# Designing a Nanobody Against a DUF2383 Protein

The target is a DUF2383 domain-containing protein from *Latilactobacillus sakei*.

Target sequence: MLSQTETLSSVTYIMRCNQVIEKLLVFDTVFNEYTQTCRNIVLGRCLVNENLHSLKKYFQKNLVNLRHFVELIESINPPSYFTETNQRLKEAFRGYAESVEKMLSIIETENDSLILEKLQEIRQIQKDYCHQINEALADVVKLG

Starting nanobody, numbered sequentially along the chain: EVQLVESGGGLVQAGGSLRLSCVASGITISSHFLAWYRQPPGNERDWVATIWRSSAIYADSVKGRFTVSRDNAKNTLYLQMNSLEPEDTATYYCWDTDNDIWGQGTLVTVSS

Structure prediction before any mutation:
């Protein structure tokens, strides 16, 4: 039998949600910085050693960490009172992680290139998922 | 053959509404990164809206007036345009960024 997370008390669940938002801010800061560096490379405003190929490798490392974090979030067993809100939270985090995967996919390593319009749109999609996460967490506090 | 076909454009008075459609054939667009762009007469294409999964984003100039949506069963992307203004006059294009495929466009003319 797999060891499953026990159902959390409301207080513990709210505490875990606060930890979740703190970690999201760290990830989002990292990906915001990577997005700006991508933009600078495409515009020729970068250091001699900076290129999209190397940056993609750093993105991949952070994506692995993000995926582990999403797995942890998906393993949370909320009080039944929060089931619907928790589902929204999990879906929004998965969407955020998948949008980071999408961001990596637009970097053309053969040509060391990317389309800035795609990058800009994907970053705004990431910000929209952050908004969805914040809305779900606000509803947790409201219900609690 | 992979195609995107826009429709629903036309002449409308300022303050009016239109709903544009973009029907995909030869591909399934349900998980694709889909966008609407528009090209005003004599100008370059401007971004309007993008939808991906459960996320939709809009240019500032259309936020609150336009809504992008998708019907996966009909393999169709929509753009609901409300409170239209003369500056919304343009040829509207849908773009499947995953396949880098554009439709041929549908003309929207907003008269004052």
């Amino acid at each position: 039998m797999l060891s499953q997370t026990e159902t959390l008390s409301s207080v513990t669940y709210i505490m875990r949600c606060n930890q979740v938002i703190e970690k999201l801010l760290v990830f989002d800061t990292v990906f915001n910085e990577y997005t700006q560096t991508c933009r600078n490379i495409v515009l020729g405003r970068c250091l001699v050693n900076e290129n999209l190929h190397s940056l993609k490798k750093y993105f991949q490392k952070n994506l692995v960490n993000l995926r582990h974090f999403v797995e942890l979030i998906e393993s949370i067993n909320p009080p039944s009172y929060f089931t619907e809100t928790n589902q929204r939270l999990k879906e929004a985090f998965r969407g955020y992680a998948e949008s980071v995967e999408k961001m990596l996919s637009i970097i053309e390593t053969e040509n060391d290139s990317l389309i800035l319009e795609k990058l800009q749109e994907i970053r705004q999609i990431q910000k929209d998922y952050c908004h969805q996460i914040n809305e779900a967490l606000a509803d947790v506090v409201k219900l609690g | 053959e992979v195609q995107l076909v826009e429709s629903g454009g036309g002449l409308v008075q300022a303050g009016g509404s239109l709903r544009l459609s973009c029907v995909a054939s030869g591909i399934t667009i349900s998980s694709h990164f889909l966008a609407w762009y528009r090209q005003p007469p004599g100008n370059e294409r401007d971004w309007v809206a993008t939808i991906w999964r459960s996320s939709a984003i809009y240019a500032d100039s259309v936020k609150g007036r336009f809504t992008v949506s998708r019907d996966n069963a009909k393999n169709t992307l929509y753009l609901q345009m409300n409170s239209l203004e003369p500056e919304d006059t343009a040829t509207y294009y849908c773009w499947d960024t995953d396949n880098d495929i554009w439709g041929q466009g549908t003309l929207v003319t907003v008269s004052s």

All structures and binding outcomes here are computational predictions, not experimental measurements.

## Variant 1: S54H/S55N

The CDR2 mutations S54H/S55N are predicted to weaken binding greatly relative to the parent sequence (the best design so far), which is kept. In the parent, Ser54 hydrogen-bonds to the target's Tyr129 and Gln132, and Ser55 to its Asp128. The variant has no reliable docking position. Larger side chains may crowd this site, though neither mutation can be blamed individually.

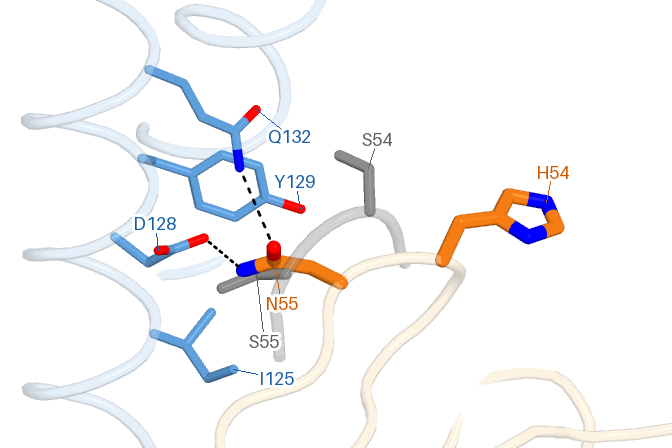
S54H/S55N near target Ile125, Asp128, Tyr129 and Gln132, with old side chains gray, new ones orange and target residues blue. In every panel, a dashed line is a polar contact in that particular model; a bond that most other predictions lack is treated as absent in the text.

## Variant 2: I57L/T97L

With I57L/T97L, predicted binding is much weaker, and the parent stays. Ile57 in CDR2 normally rests against target Glu121, Gln124 and Ile125, while Thr97 in CDR3 touches target Lys118 and makes a backbone hydrogen bond to it. Leucine branches farther from the backbone than either residue and may fit poorly, but no dependable complex emerges to show where.

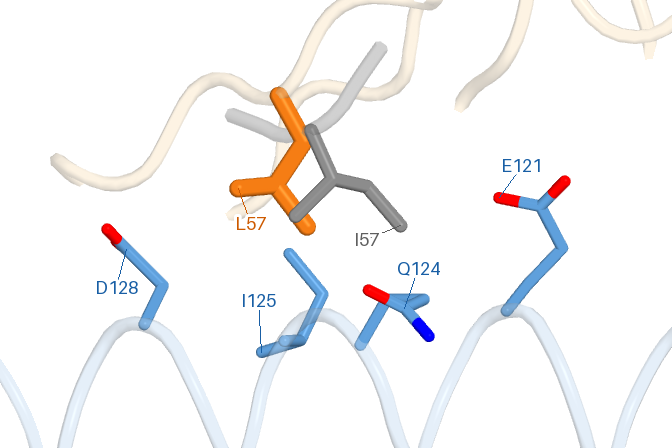
I57L beside target Glu121, Gln124, Ile125 and Asp128.

## Variant 3: Y58L

Y58L leaves predicted binding essentially unchanged and is not adopted. Neither tyrosine nor leucine at this CDR2 position touches the target consistently, and small contact changes elsewhere bring no net benefit.

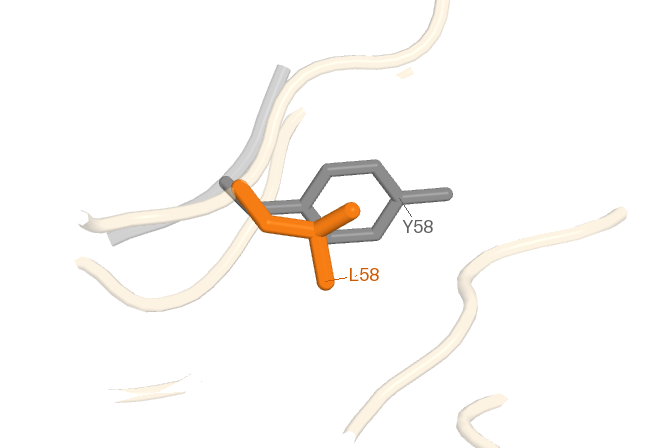
Y58L, with no target residue close enough to draw.

## Variant 4: R53G

R53G is predicted to diminish binding sharply and is discarded. Arg53 in CDR2 forms a salt bridge with target Glu98, and with glycine the nanobody finds no convincing placement. Losing the charge pair probably matters, and glycine may also loosen the loop.

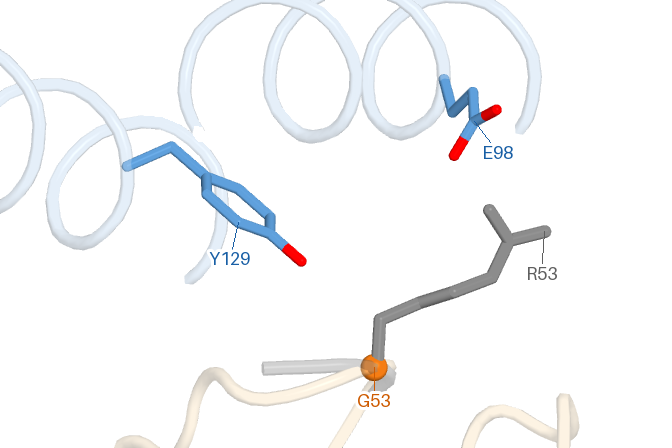
R53G near target Glu98 and Tyr129, with the variant laid onto the parent's pose.

## Variant 5: W52H

W52H is predicted to strengthen binding and becomes the parent sequence. Trp52 in CDR2 lies against target Glu98, Ser99, Ile125 and Tyr129. Histidine touches Gly95, Glu98 and Tyr129 and adds hydrogen bonds to the latter two. Nearby, the nanobody's Ser54 trades a side-chain hydrogen bond to Tyr129 for one to Gln132. The smaller, more polar ring seems to suit this site because it can both pack and satisfy polar groups.

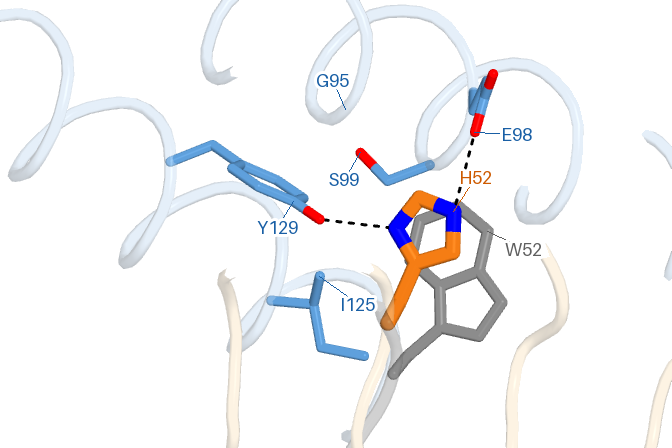
W52H among target Gly95, Glu98, Ser99, Ile125 and Tyr129.

## Variant 6: S55L

S55L is predicted to weaken binding, so Ser55 remains. Leucine in this CDR2 position adds contact with target Ile125 but cannot keep serine's hydrogen bond to Asp128. The neighboring Ser54 also loses its hydrogen bonds to target Gln132, suggesting that the extra bulk displaces the loop.

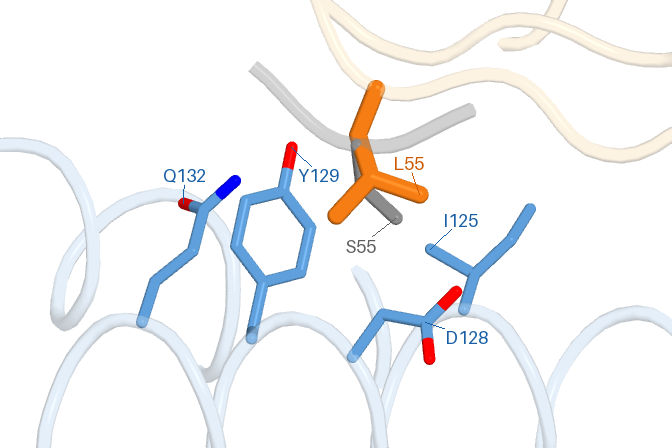
S55L beside target Ile125, Asp128, Tyr129 and Gln132.

## Variant 7: F33I

Predicted binding is stronger with F33I, which is carried forward. Phe33 in CDR1 contacts target Ser99, Lys102 and Ile125, whereas isoleucine contacts Lys102 and Ile122. The nanobody's Ser31 gains a backbone hydrogen bond to Lys102 as Thr97 loses its bond to that lysine, and His52 and Ser55 now reach Ile125. A smaller hydrophobic side chain may let the surrounding loops settle closer.

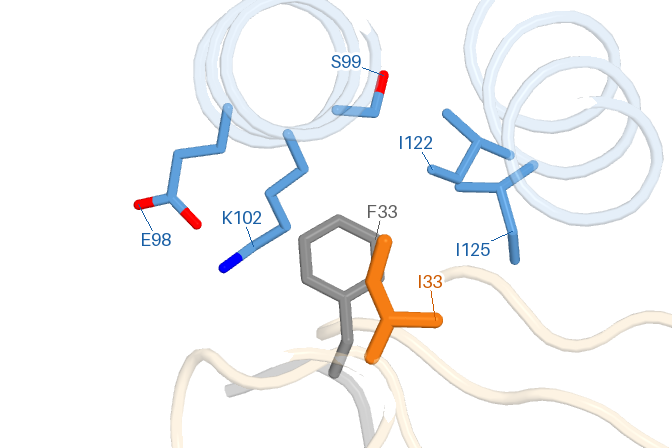
F33I near target Ser99, Lys102, Ile122 and Ile125.

## Variant 8: S55A/I57T

Together, the CDR2 mutations S55A/I57T are predicted to boost binding, and both enter the parent sequence. Ala55 keeps serine's packing against target Ile125, Asp128 and Tyr129. Its side chain cannot hydrogen-bond to Asp128, but the backbone of the adjacent Ala56 now does. Thr57 retains isoleucine's contacts with target Gln124 and Ile125 while leaving Glu121, to which the nanobody's Thr50 also loses a hydrogen bond. Compact residues may help the loop approach the helix, although their separate contributions are unknown.

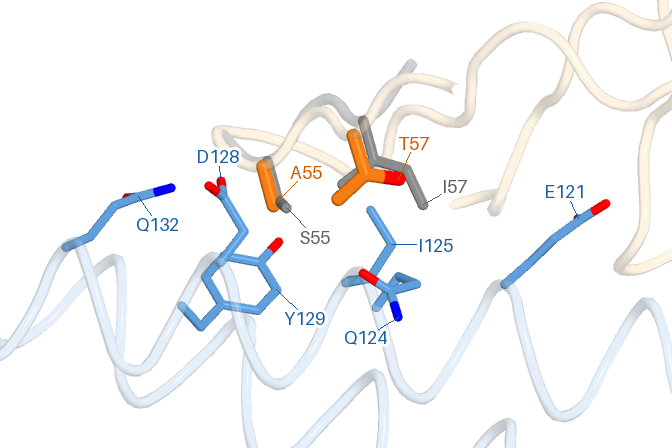
S55A/I57T near target Glu121, Gln124, Ile125, Asp128 and Tyr129.

## Variant 9: T50S/D100R

Predicted binding is weaker with T50S/D100R, and neither mutation is kept. Thr50 in CDR2 packs against target Ile125, which serine, lacking the methyl group, only grazes. In CDR3, Asp100 lies against target Lys118. Arginine puts a positive charge near that lysine, and Thr97 loses its backbone hydrogen bond to it. Poorer packing, repulsion or both could be responsible.

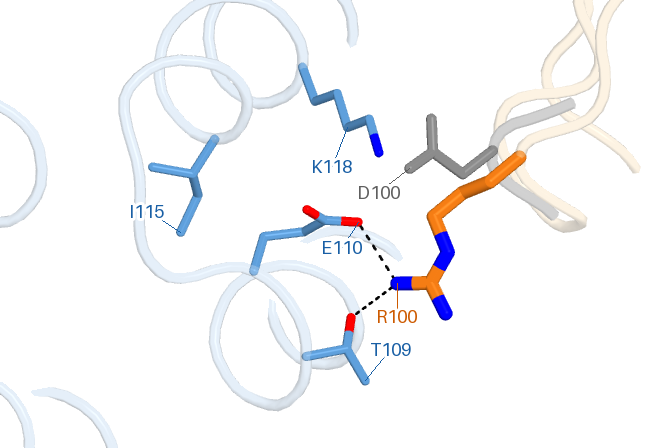
D100R near target Thr109, Glu110, Ile115 and Lys118.

## Variant 10: T57Y

T57Y is predicted to weaken binding substantially, so threonine stays. Tyrosine gains a hydrogen bond to target Gln124 but gives up Ile125. Farther away, the framework residue Tyr37 stops packing against target Glu121, and Asp100 against Lys118. The new hydrogen bond apparently cannot offset a poorer fit along the helix.

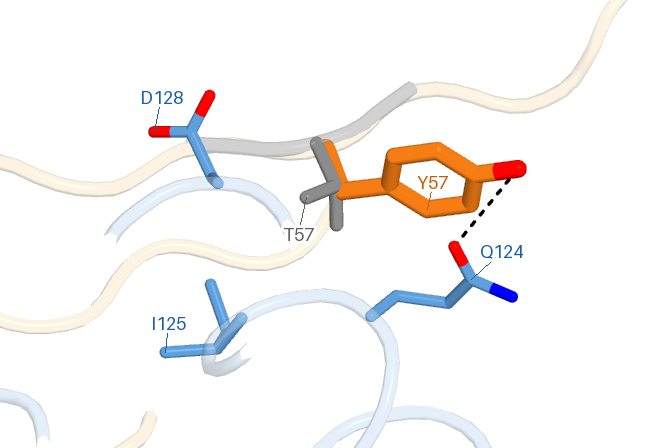
T57Y beside target Gln124, Ile125 and Asp128.

## Variant 11: I51N

I51N makes no appreciable difference to predicted binding, and the parent is retained. Isoleucine and asparagine at this CDR2 position both merely brush target Ile125, which probably explains why the change in polarity matters so little.

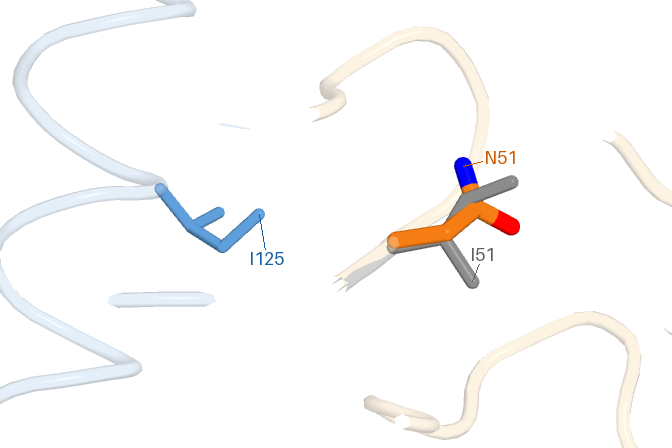
I51N near target Ile125.

## Variant 12: A55S/D98K

A55S/D98K is predicted to diminish binding severely and is set aside. In the parent, Ala55 packs against target Ile125, Asp128 and Tyr129, and Asp98 in CDR3 forms a salt bridge with target Lys102. The variant yields no trustworthy complex. Since earlier parents accommodate Ser55, the likelier cause is D98K, which replaces attraction with repulsion, though it is not tested alone.

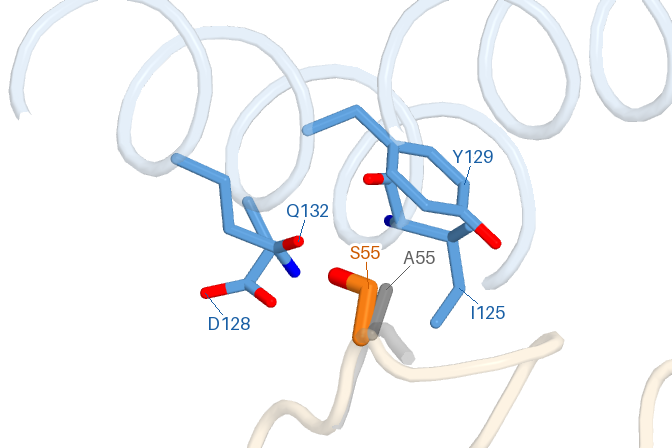
A55S near target Ile125, Asp128, Tyr129 and Gln132, with the variant laid onto the parent's pose.

## Variant 13: A56K/D100S

A56K/D100S is predicted to strengthen binding and gives the new parent sequence. Lys56 in CDR2 preserves alanine's backbone hydrogen bond to target Asp128, with no salt bridge evident. Ser100 in CDR3 hydrogen-bonds to target Lys118, where aspartate only packed. The nanobody's Trp95 and Thr97 gain hydrogen bonds to target Glu121, while Trp47 and Trp95 stop packing against it. This richer polar network may explain the gain, which belongs to the pair of mutations.

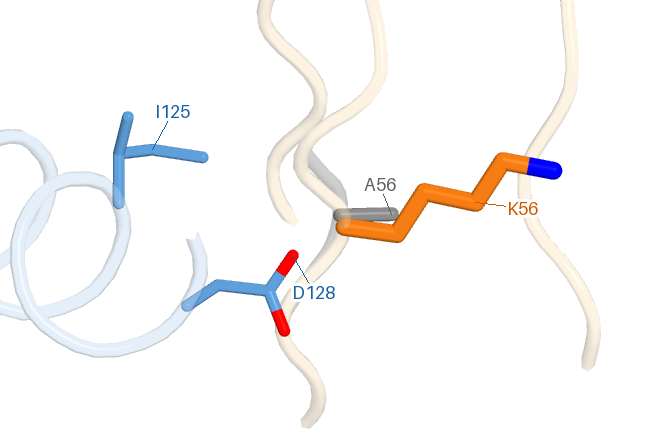
A56K beside target Ile125 and Asp128.

## Variant 14: I51M/T57W

The CDR2 pair I51M/T57W is predicted to diminish binding, leaving the parent in place. Met51, like isoleucine, scarcely reaches target Ile125. Trp57 lies against target Gln124, Lys127 and Asp128 but loses threonine's contact with Ile125. Tyrosine loses the same contact, so position 57 is the more plausible source of the decline.

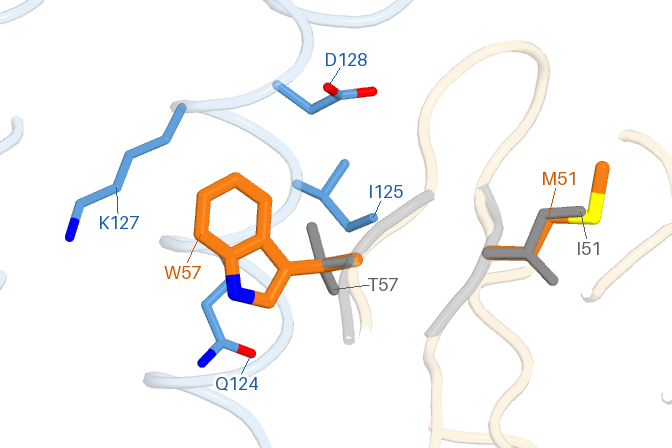
I51M/T57W near target Gln124, Ile125, Lys127 and Asp128.

## Variant 15: R53S

With R53S, predicted binding is weaker, and arginine is retained. Serine cannot form the salt bridge to target Glu98 and makes only a glancing contact with Tyr129. The penalty is milder than with glycine in an earlier parent, but both results point to the value of the charge pair.

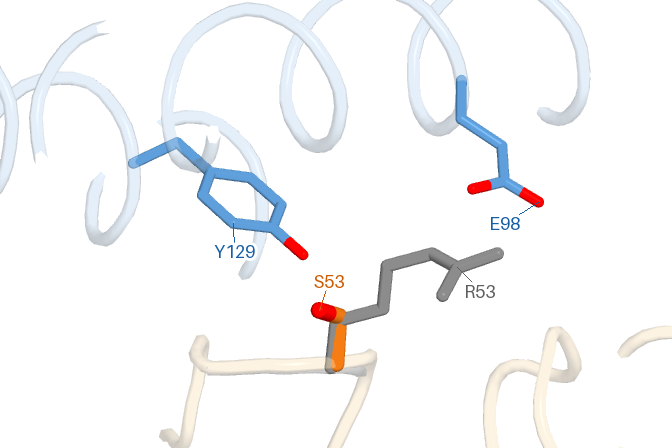
R53S near target Glu98 and Tyr129.

## Variant 16: T97R

T97R is predicted to weaken binding markedly and is not carried forward. Thr97 in CDR3 links target Lys118 and Glu121. With arginine, the nanobody shifts position, and the new side chain forms salt bridges with the target's Glu33 and Glu50. Meanwhile, the nanobody's Tyr37 and Trp95 lose their hydrogen bonds to Glu121. A long, positive side chain probably fits badly beside Lys118, and salt bridges elsewhere do not compensate.

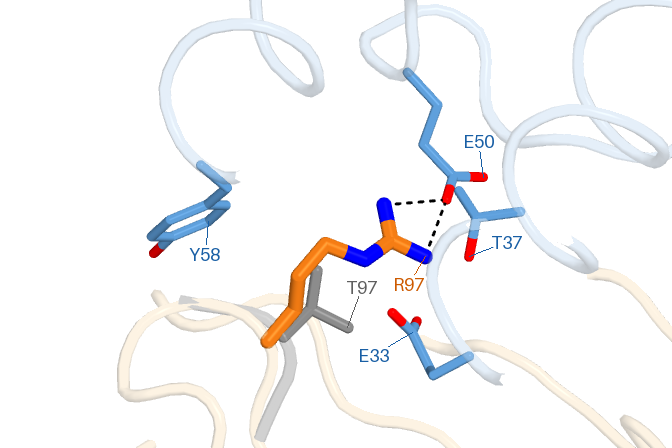
T97R with target Glu33, Thr37, Glu50 and Tyr58, with the parent laid onto the new pose.

## Variant 17: D98Y

Predicted binding is far weaker with D98Y, so the parent stands. Tyrosine removes the CDR3 salt bridge to target Lys102 and adds a bulky ring, and no credible binding arrangement results. As with the variant containing D98K, this suggests that the negative charge is important.

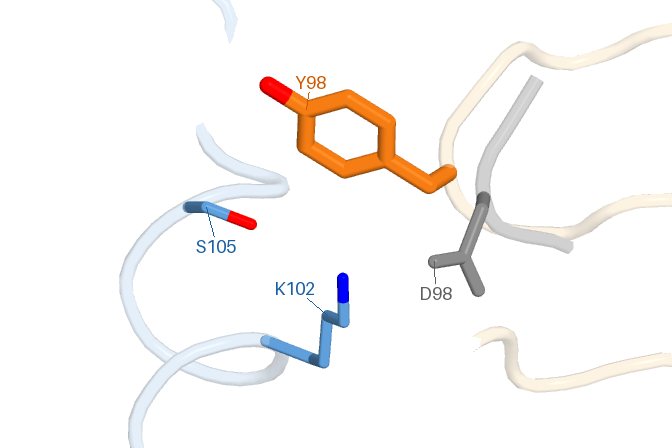
D98Y near target Lys102 and Ser105.

## The final design and what the target favors

The best design is variant 13, which carries F33I/W52H/S55A/A56K/I57T/D100S. Its interface is modelled with confidence, and its predicted binding is much stronger than that of the starting nanobody.

Final sequence: EVQLVESGGGLVQAGGSLRLSCVASGITISSHILAWYRQPPGNERDWVATIHRSAKTYADSVKGRFTVSRDNAKNTLYLQMNSLEPEDTATYYCWDTDNSIWGQGTLVTVSS

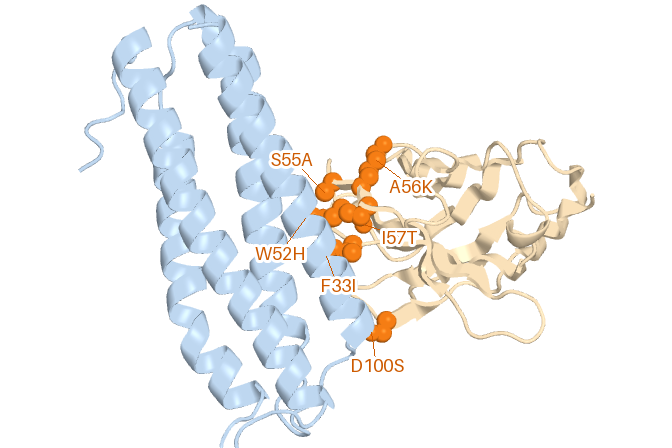
The final complex, with the target pale blue, the nanobody pale orange and side chains that differ from the start as orange spheres.

The predictions favor a binder that fits closely against two helical stretches of the target, Gly95 to Lys102 and Lys118 to Gln132. Two salt bridges appear to anchor it: the nanobody's Arg53 with target Glu98, and its Asp98 with target Lys102.

Around target Ile122, Ile125 and Tyr129, modest side chains fare best. These are isoleucine at binder position 33, a hydrogen-bonding histidine at 52, alanine at 55, and threonine at 50 and 57. Polar groups complete the interface. The binder's Ser54 engages target Gln132, and the backbone at position 56 engages Asp128. Binder Tyr37, Trp95, Thr97 and Ser100 form a hydrogen-bond network with target Glu121 and Lys118. Binder positions 51 and 58 contribute little direct contact and tolerate the single mutations tried.

The predictions argue against removing either salt bridge, placing positive charge beside the target's lysines, or adding bulk at binder positions 55, 57 and 97. On this surface, a new contact is seldom worth disturbing the ones around it.